# Designing a minibinder against a fish YEATS domain protein

The target is a YEATS domain-containing protein from teleost fish. The site spans several strands and their neighboring loops, and the binder is a helical protein of 85 residues.

Target sequence: PPHQCTVQVKLELGHRAQLRKKVTSEGFTHDWMVFVRGPETGDIQHFVDKVVFRLHESFPKPKRVCKEPPYKVEESGYAGFLMPIEVYFKNKEEPRKVCFNYDLFLNLEGNPPVNHLRCEKLTFNNPTKEFRRKLIKAGGVR

Starting binder: MAAQDKISLDKLKEMFARGVALFKGFSPDQPWFRKHARFVESTMEELIELAKEQGFSDEDIRELERELRKFQRYVRRKKRELRRQ

Folding the sequences together gives this model.
């Protein structure tokens, strides 16, 4: 019907990175952590089924799946890379997921540790009643 | 969903520059030097493929490819310098 709704929800993607005090024998210079979360006003678990972090192929088991919060990966490394992050929805119709190309960058020696936040707004047009309820419970707004 | 993930040429160049800058802190005499160089190279290759998929002009693609070749030359030079020591 033409008077149905648009619901918007917010996602926050981010990462932290800092130099290690000692480089490992494998040459790892940094520790980092990447995450997906909701803003303080909402709980995205209500509409998120899982989050998949796709690490560079050089990592063991580079497909990292988080089926429940906290949606995060902690690792050590030595270079930045582009990380596809897929957020799957508890939705019975399209869209079933969204993919973000996340810039996982590391700080140079002498620069402060990375603490980066990327805010994303998802817009769902005329979601099913079932999915709309989940979006609203997660803090979504009409 | 594709619109939220478009990456600008300036962003790609920034990513290249950051990767190269971080790599230049590594010494070629370390046993993992080549593995780290290959990581940076593969990341640049993936970004160039993404740029092609996003419809970047041939000129912009050639610019990114020049940066990749410049990095590759740097790695070769550093390895040659080690062998001469």

Nothing here is measured in a lab: both the structures and the effects of mutations are computer predictions. Each variant is compared with the baseline, the best design up to that point. Mutations are always in the binder.

## 1. Met1→Pro

Met1→Pro ranks level with the baseline and is not kept. In the binder's N-terminal loop, methionine rests against target Val98, whereas proline only grazes target Lys97. That small hydrophobic contact seems dispensable.

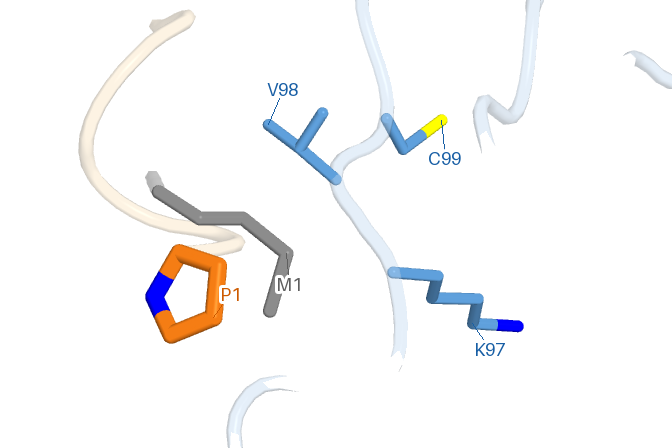
Met1→Pro beside target Lys97, Val98 and Cys99, with the old side chain gray, the new one orange and target residues blue. The close-ups each come from a single predicted structure, whose polar contacts are dashed; the description keeps to bonds found in a majority of the models.

## 2. Lys11→Glu + Arg18→Gln

Lys11→Glu + Arg18→Gln is predicted to destabilize the complex severely. Both original helix 1 residues form salt bridges with target Asp103, and Arg18 also lies against target Phe105. Glu11 makes no lasting contact, while Gln18 just brushes target Phe105, Leu106 and Leu108. Removing the positive charges and adding a negative one near an aspartate is a plausible cause, though this variant cannot apportion the blame.

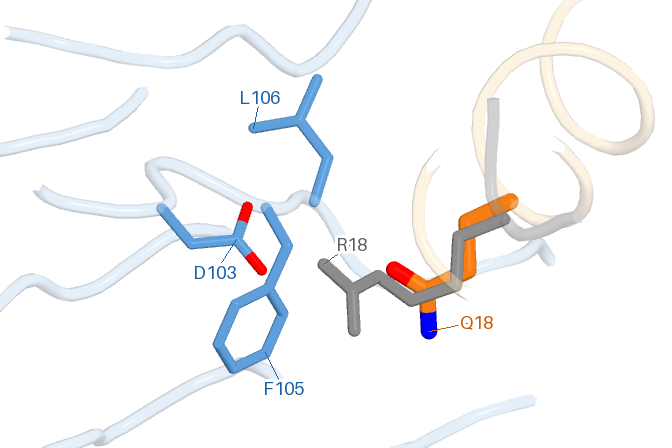
Arg18→Gln with target Asp103, Phe105 and Leu106.

## 3. Lys35→Glu

With Lys35→Glu, the ranking is essentially unchanged, and the baseline stays. Either side chain at this helix 2 position only skims target Tyr78, which probably explains why reversing the charge matters so little.

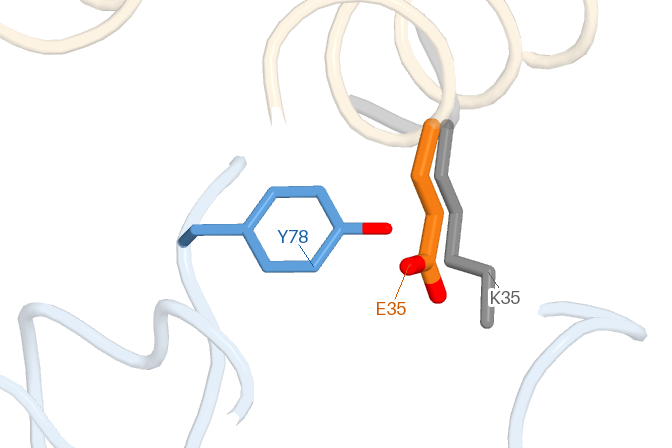
Lys35→Glu next to target Tyr78.

## 4. Phe39→Glu

Phe39→Glu scores far below the baseline. The helix 2 phenylalanine nestles among target His56, Ser58, Tyr78, Ala79 and Phe81. Glutamate retains only Ser58 and Tyr78, hydrogen bonding to the latter. Nearby, binder Thr43 leaves target Phe81, and the local hydrogen bonds rearrange. A charged carboxylate is likely a poor substitute for a ring in this largely aromatic pocket.

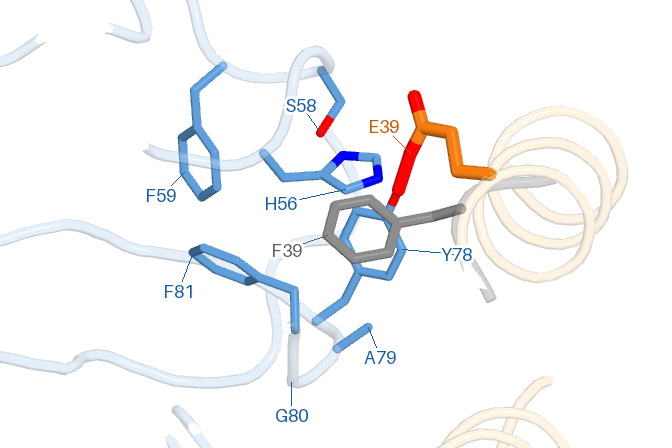
Phe39→Glu among target His56, Ser58, Tyr78, Ala79 and Phe81.

## 5. Phe39→Leu

Phe39→Leu brings a large predicted loss. Leucine still meets target His56, Tyr78 and Ala79 but no longer reaches Ser58 or Phe81, and binder Trp32 loses contact with target Glu26. Since leucine is nonpolar too, hydrophobicity alone appears insufficient. The pocket probably favors the size and flat face of the ring.

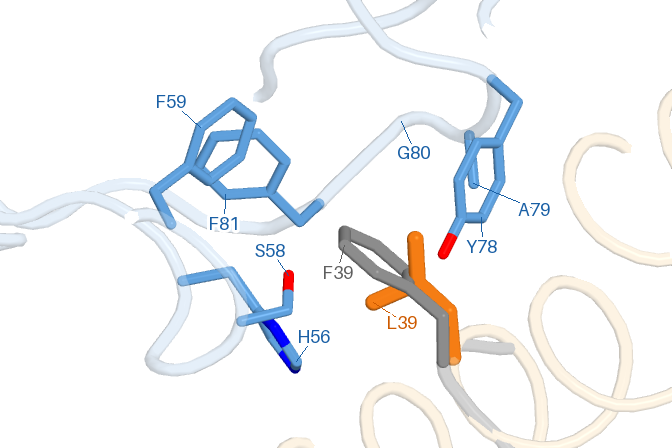
Phe39→Leu with target His56, Ser58, Tyr78, Ala79 and Phe81.

## 6. Arg18→Gln

On its own, Arg18→Gln is predicted to be tolerated, with no gain to carry forward. The salt bridge to target Asp103 and the contact with Phe105 give way to a hydrogen bond with the target's Leu106 backbone. This suggests that the loss in variant 2 comes from Lys11→Glu, or from removing both of Asp103's positive partners at once.

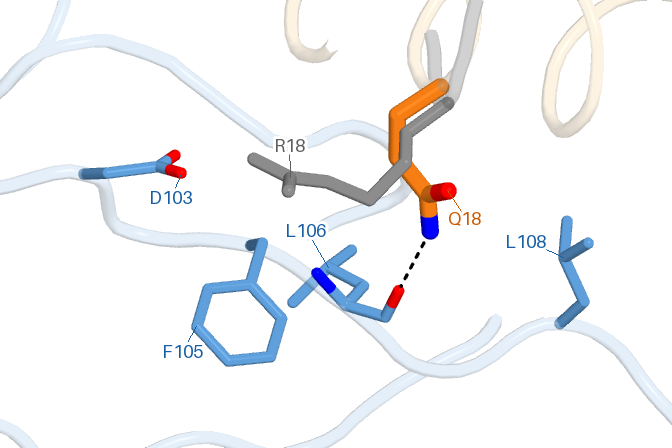
Arg18→Gln near target Asp103, Phe105, Leu106 and Leu108.

## 7. Met15→Arg

Met15→Arg ranks much worse than the baseline. In helix 1, methionine lies against target Leu82 and Asp103. Arginine keeps both contacts and adds a salt bridge to Asp103, so the contacts alone do not explain the result. One possibility is that burying a charge beside Leu82, with binder Lys11 and Arg18 already close, costs more than the bridge returns.

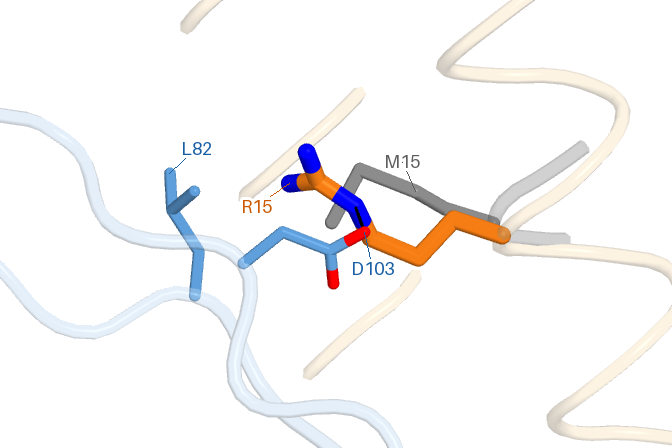
Met15→Arg against target Leu82 and Asp103.

## 8. Gly19→Asn

Gly19→Asn is predicted to stabilize the complex and becomes the new baseline. Glycine at this helix 1 position has no consistent contact with the target. Asparagine reaches target Gly80, settling against it and hydrogen bonding to its backbone. A target glycine leaves its main chain accessible, and a short, neutral amide seems well suited to that opening.

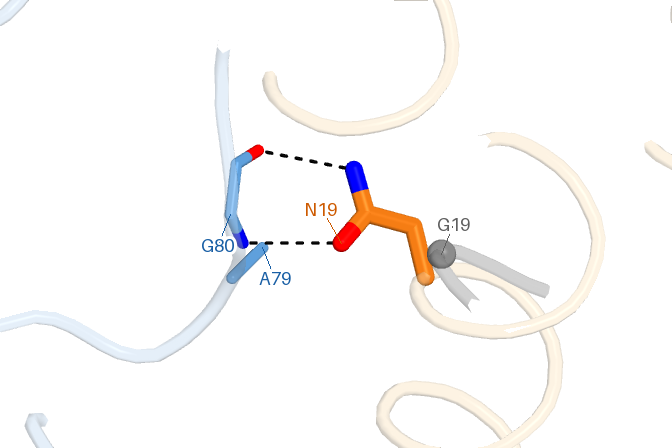
Gly19→Asn facing target Ala79 and Gly80.

## 9. Lys35→Arg

Lys35→Arg scores on a par with the new baseline and is set aside. Where lysine merely skims target Tyr78, arginine hydrogen bonds to the backbone of target Glu26. A bond at the interface rim may add little because water competes for the same groups.

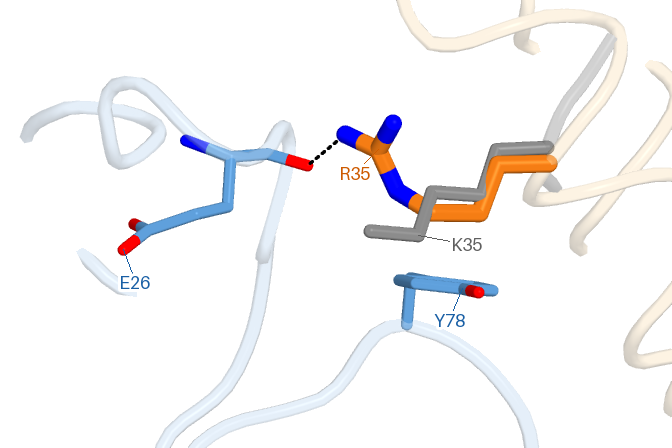
Lys35→Arg with target Glu26 and Tyr78.

## 10. Ala3→Val + Phe26→Trp

The pair Ala3→Val + Phe26→Trp is predicted to be neutral, so neither is kept. In the N-terminal loop, alanine's faint contact with target Val98 and Cys99 becomes firmer packing of valine against Val98 and Phe100. In the loop after helix 1, tryptophan keeps phenylalanine's contact with target Thr29 but trades Tyr78 for Gly27. Together, the bulkier side chains offer no net advantage.

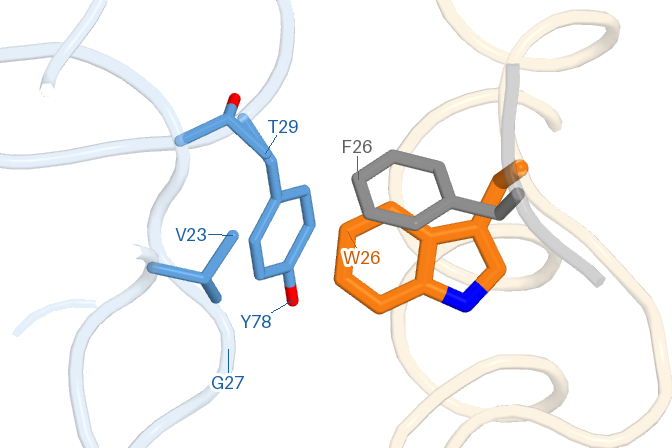
Phe26→Trp near target Val23, Gly27, Thr29 and Tyr78.

## 11. Asn19→Asp + Leu22→Gln

Asn19→Asp + Leu22→Gln is predicted to be highly damaging. Aspartate loses the hydrogen bond to the target's Gly80 backbone and hardly reaches that residue, perhaps because it lacks asparagine's donor group. One turn along helix 1, leucine sits against target Leu106 and Leu108, while the polar glutamine retains only Leu108. Either change could account for the drop.

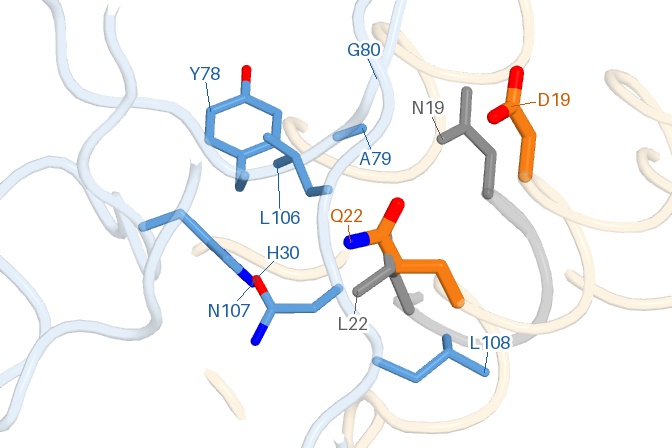
Asn19→Asp and Leu22→Gln with target Ala79, Gly80, Leu106 and Leu108.

## 12. Phe26→Met

Phe26→Met leaves the ranking about where it is and is not adopted. The ring touches target Thr29 and Tyr78, whereas methionine finds no stable partner. Unlike Phe39, this loop phenylalanine appears to contribute little.

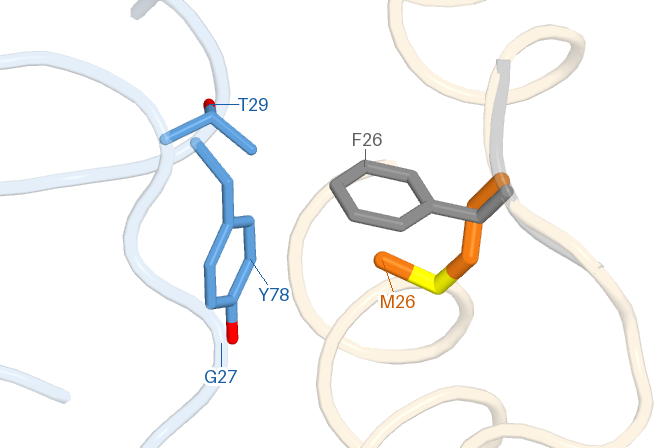
Phe26→Met beside target Gly27, Thr29 and Tyr78.

## 13. Phe39→Arg

Phe39→Arg ranks worse than the baseline. Arginine keeps contact with target His56, Tyr78 and Ala79 and hydrogen bonds to His56 and Ser58. However, both it and binder Thr43 lose target Phe81, and binder Ser42 loses its bond to His56. The flat guanidinium group may partly mimic a ring, but as with glutamate and leucine, the loss comes with a failure to reach Phe81.

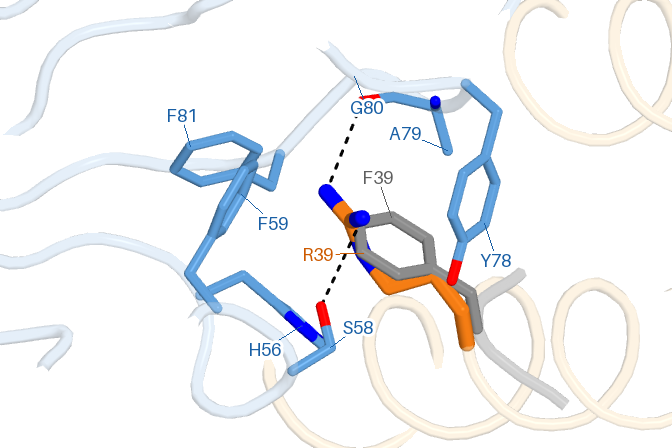
Phe39→Arg among target His56, Ser58, Tyr78, Ala79 and Phe81.

## 14. Asp5→Pro + His36→Ala

Asp5→Pro + His36→Ala gives a predicted gain, and both mutations join the baseline. In the N-terminal loop, Asp5 contacts target Phe100, hydrogen bonds to the Asn101 backbone and forms a salt bridge with Arg118. Proline does none of this, but binder Gln4 takes over the Phe100 contact and the backbone bond.

In helix 2, His36 by now hydrogen bonds to the target's Tyr78 backbone. Alanine gives up that bond while staying against Tyr78, and binder Asn19 gains contact with target Ala79. Proline may steady the loop, or alanine may allow a closer fit, but neither mutation is tested alone.

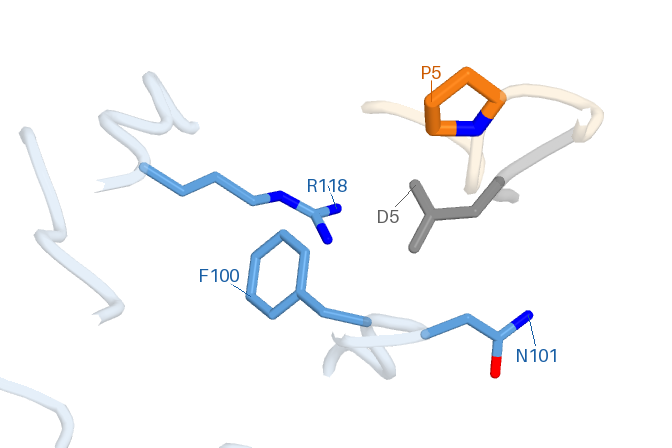
Asp5→Pro near target Phe100, Asn101 and Arg118.

## 15. Leu22→Phe + Ser42→Asn

Leu22→Phe + Ser42→Asn falls far below the baseline. Phenylalanine keeps leucine's contacts with target Ala79, Leu106 and Leu108 and adds His30 and Asn107. In helix 2, serine's hydrogen bond to target His56 is replaced by asparagine's to Glu57, with His56 still in contact.

Meanwhile, binder Asn19 stops fitting against target Ala79 and Gly80, and binder Ala21 leaves target Leu108. The larger ring may wedge helix 1 out of place, although Asn42 could also be responsible.

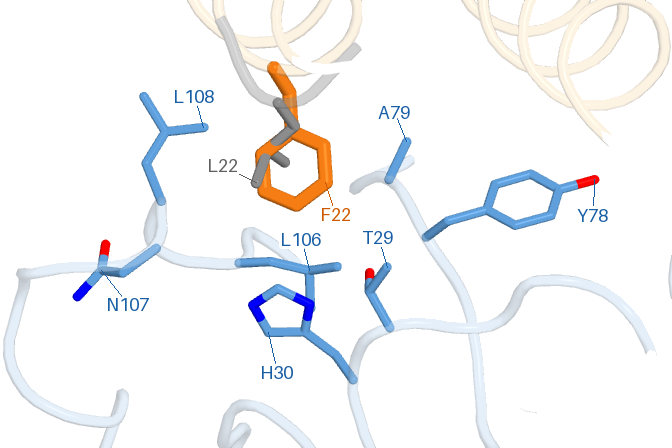
Leu22→Phe with target His30, Ala79, Leu106, Asn107 and Leu108.

## 16. Lys35→Arg

Repeated on the updated baseline, Lys35→Arg again makes no real difference to the ranking. Arginine once more swaps a glancing contact with target Tyr78 for a hydrogen bond to the target's Glu26 backbone. Lysine stays, at a position that seems indifferent to charge.

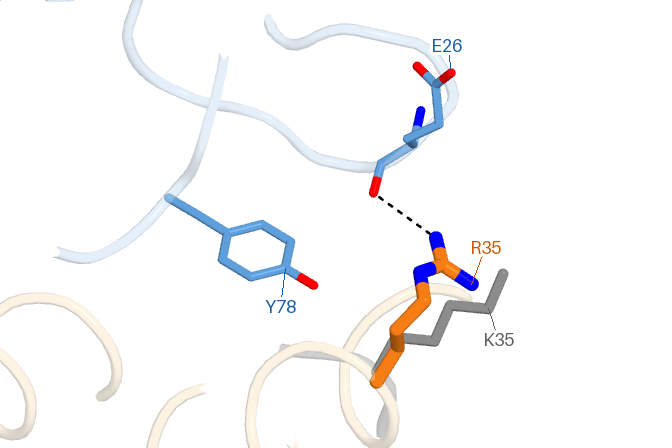
Lys35→Arg near target Glu26 and Tyr78.

## 17. Lys11→His + Trp32→Ala

Lys11→His + Trp32→Ala is predicted to be tolerated but does not displace the baseline. Histidine stays against target Asp103, with a hydrogen bond replacing the salt bridge. In helix 2, tryptophan covers target Val23, Glu26 and Gly27, while alanine only brushes the last two. Unless the effects cancel, the large ring is dispensable and a hydrogen bond donor suffices at position 11 while Arg18 is present.

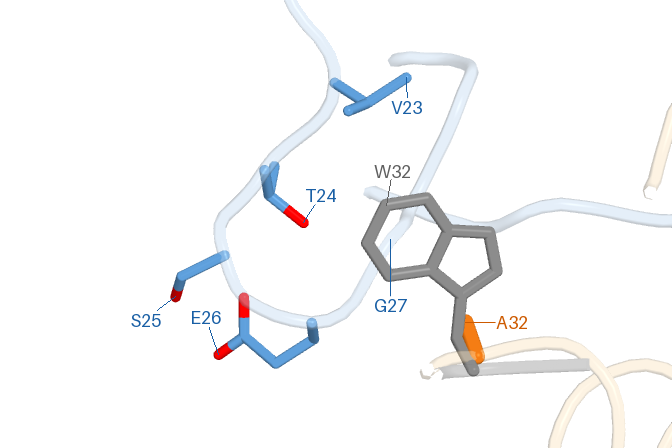
Trp32→Ala beside the target loop from Val23 to Gly27.

## 18. Gly25→Glu + Glu46→Ile

Gly25→Glu + Glu46→Ile ranks alongside the baseline and is dropped. Isoleucine removes a negative charge near target Glu57 and makes only slight contact with His56. At the end of helix 1, however, a glycine with no regular contact becomes a glutamate close to target Glu109. Binder Phe26 also shifts from target Tyr78 toward target Leu19, His30 and Glu109. One repulsion may offset the other, or both may be minor.

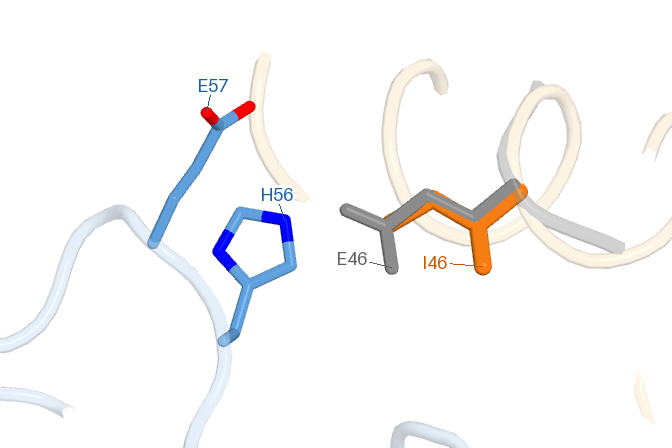
Glu46→Ile next to target His56 and Glu57.

## 19. Met1→Gln + Arg84→Gln

For Met1→Gln + Arg84→Gln, no appreciable change is predicted, and the baseline stands. In this baseline, Met1 tucks among target Phe89, Pro95, Val98, Leu122 and Phe124, whereas glutamine only grazes Pro95 and Lys97. Position 84, in helix 3, stays clear of the target with either residue. As in variant 1, the terminal methionine seems expendable, perhaps because the chain end is mobile.

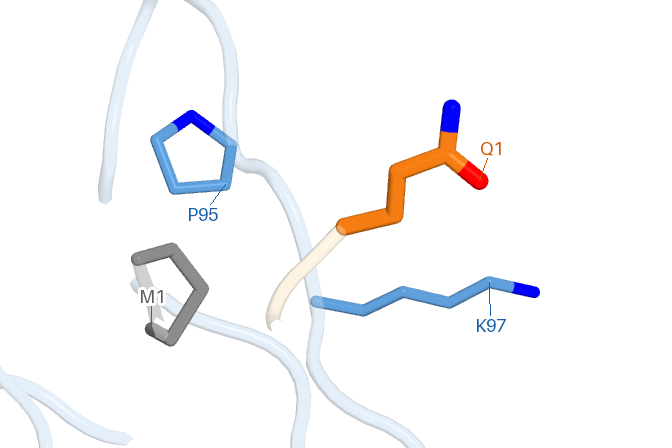
Met1→Gln near target Pro95 and Lys97, with the old binder laid onto the new pose.

## The final design

The best design carries Asp5→Pro + Gly19→Asn + His36→Ala. It ranks better than the start, and its interface is predicted with confidence.

Final binder: MAAQPKISLDKLKEMFARNVALFKGFSPDQPWFRKAARFVESTMEELIELAKEQGFSDEDIRELERELRKFQRYVRRKKRELRRQ

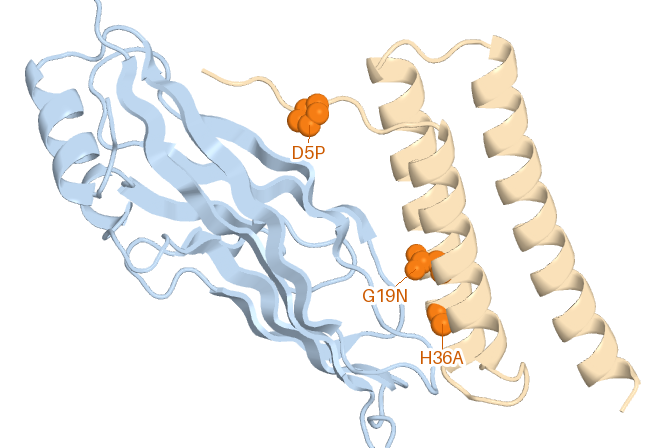
The whole final complex, with the target pale blue, the binder pale orange and side chains that differ from the start as orange spheres.

## What this target wants from a binder

The predictions favor phenylalanine at binder position 39, in the pocket formed by target His56, Tyr78, Ala79 and Phe81. On helix 1, they favor methionine over arginine at 15, against target Leu82, and asparagine at 19, bonded to the target's Gly80 backbone. Target Asp103 appears to want a positive or hydrogen-bonding partner at 11 or 18.

Leucine at 22, against target Leu106 and Leu108, and serine at 42, bonded to target His56, are the safer choices, although they are changed only in paired mutations. Pro5 and Ala36 are likewise favored only as a pair.

The predictions argue against glutamate, leucine or arginine at 39, against Glu11 combined with Gln18, and against the pairs that disturb Asn19 and Leu22. Positions 1, 26 and 35 look permissive, as do 3, 25, 32, 46 and 84 on the evidence of paired mutations. Extra contacts do not reliably help, so the modelled priority is to preserve the fit around binder Met15, Asn19, Leu22 and Phe39.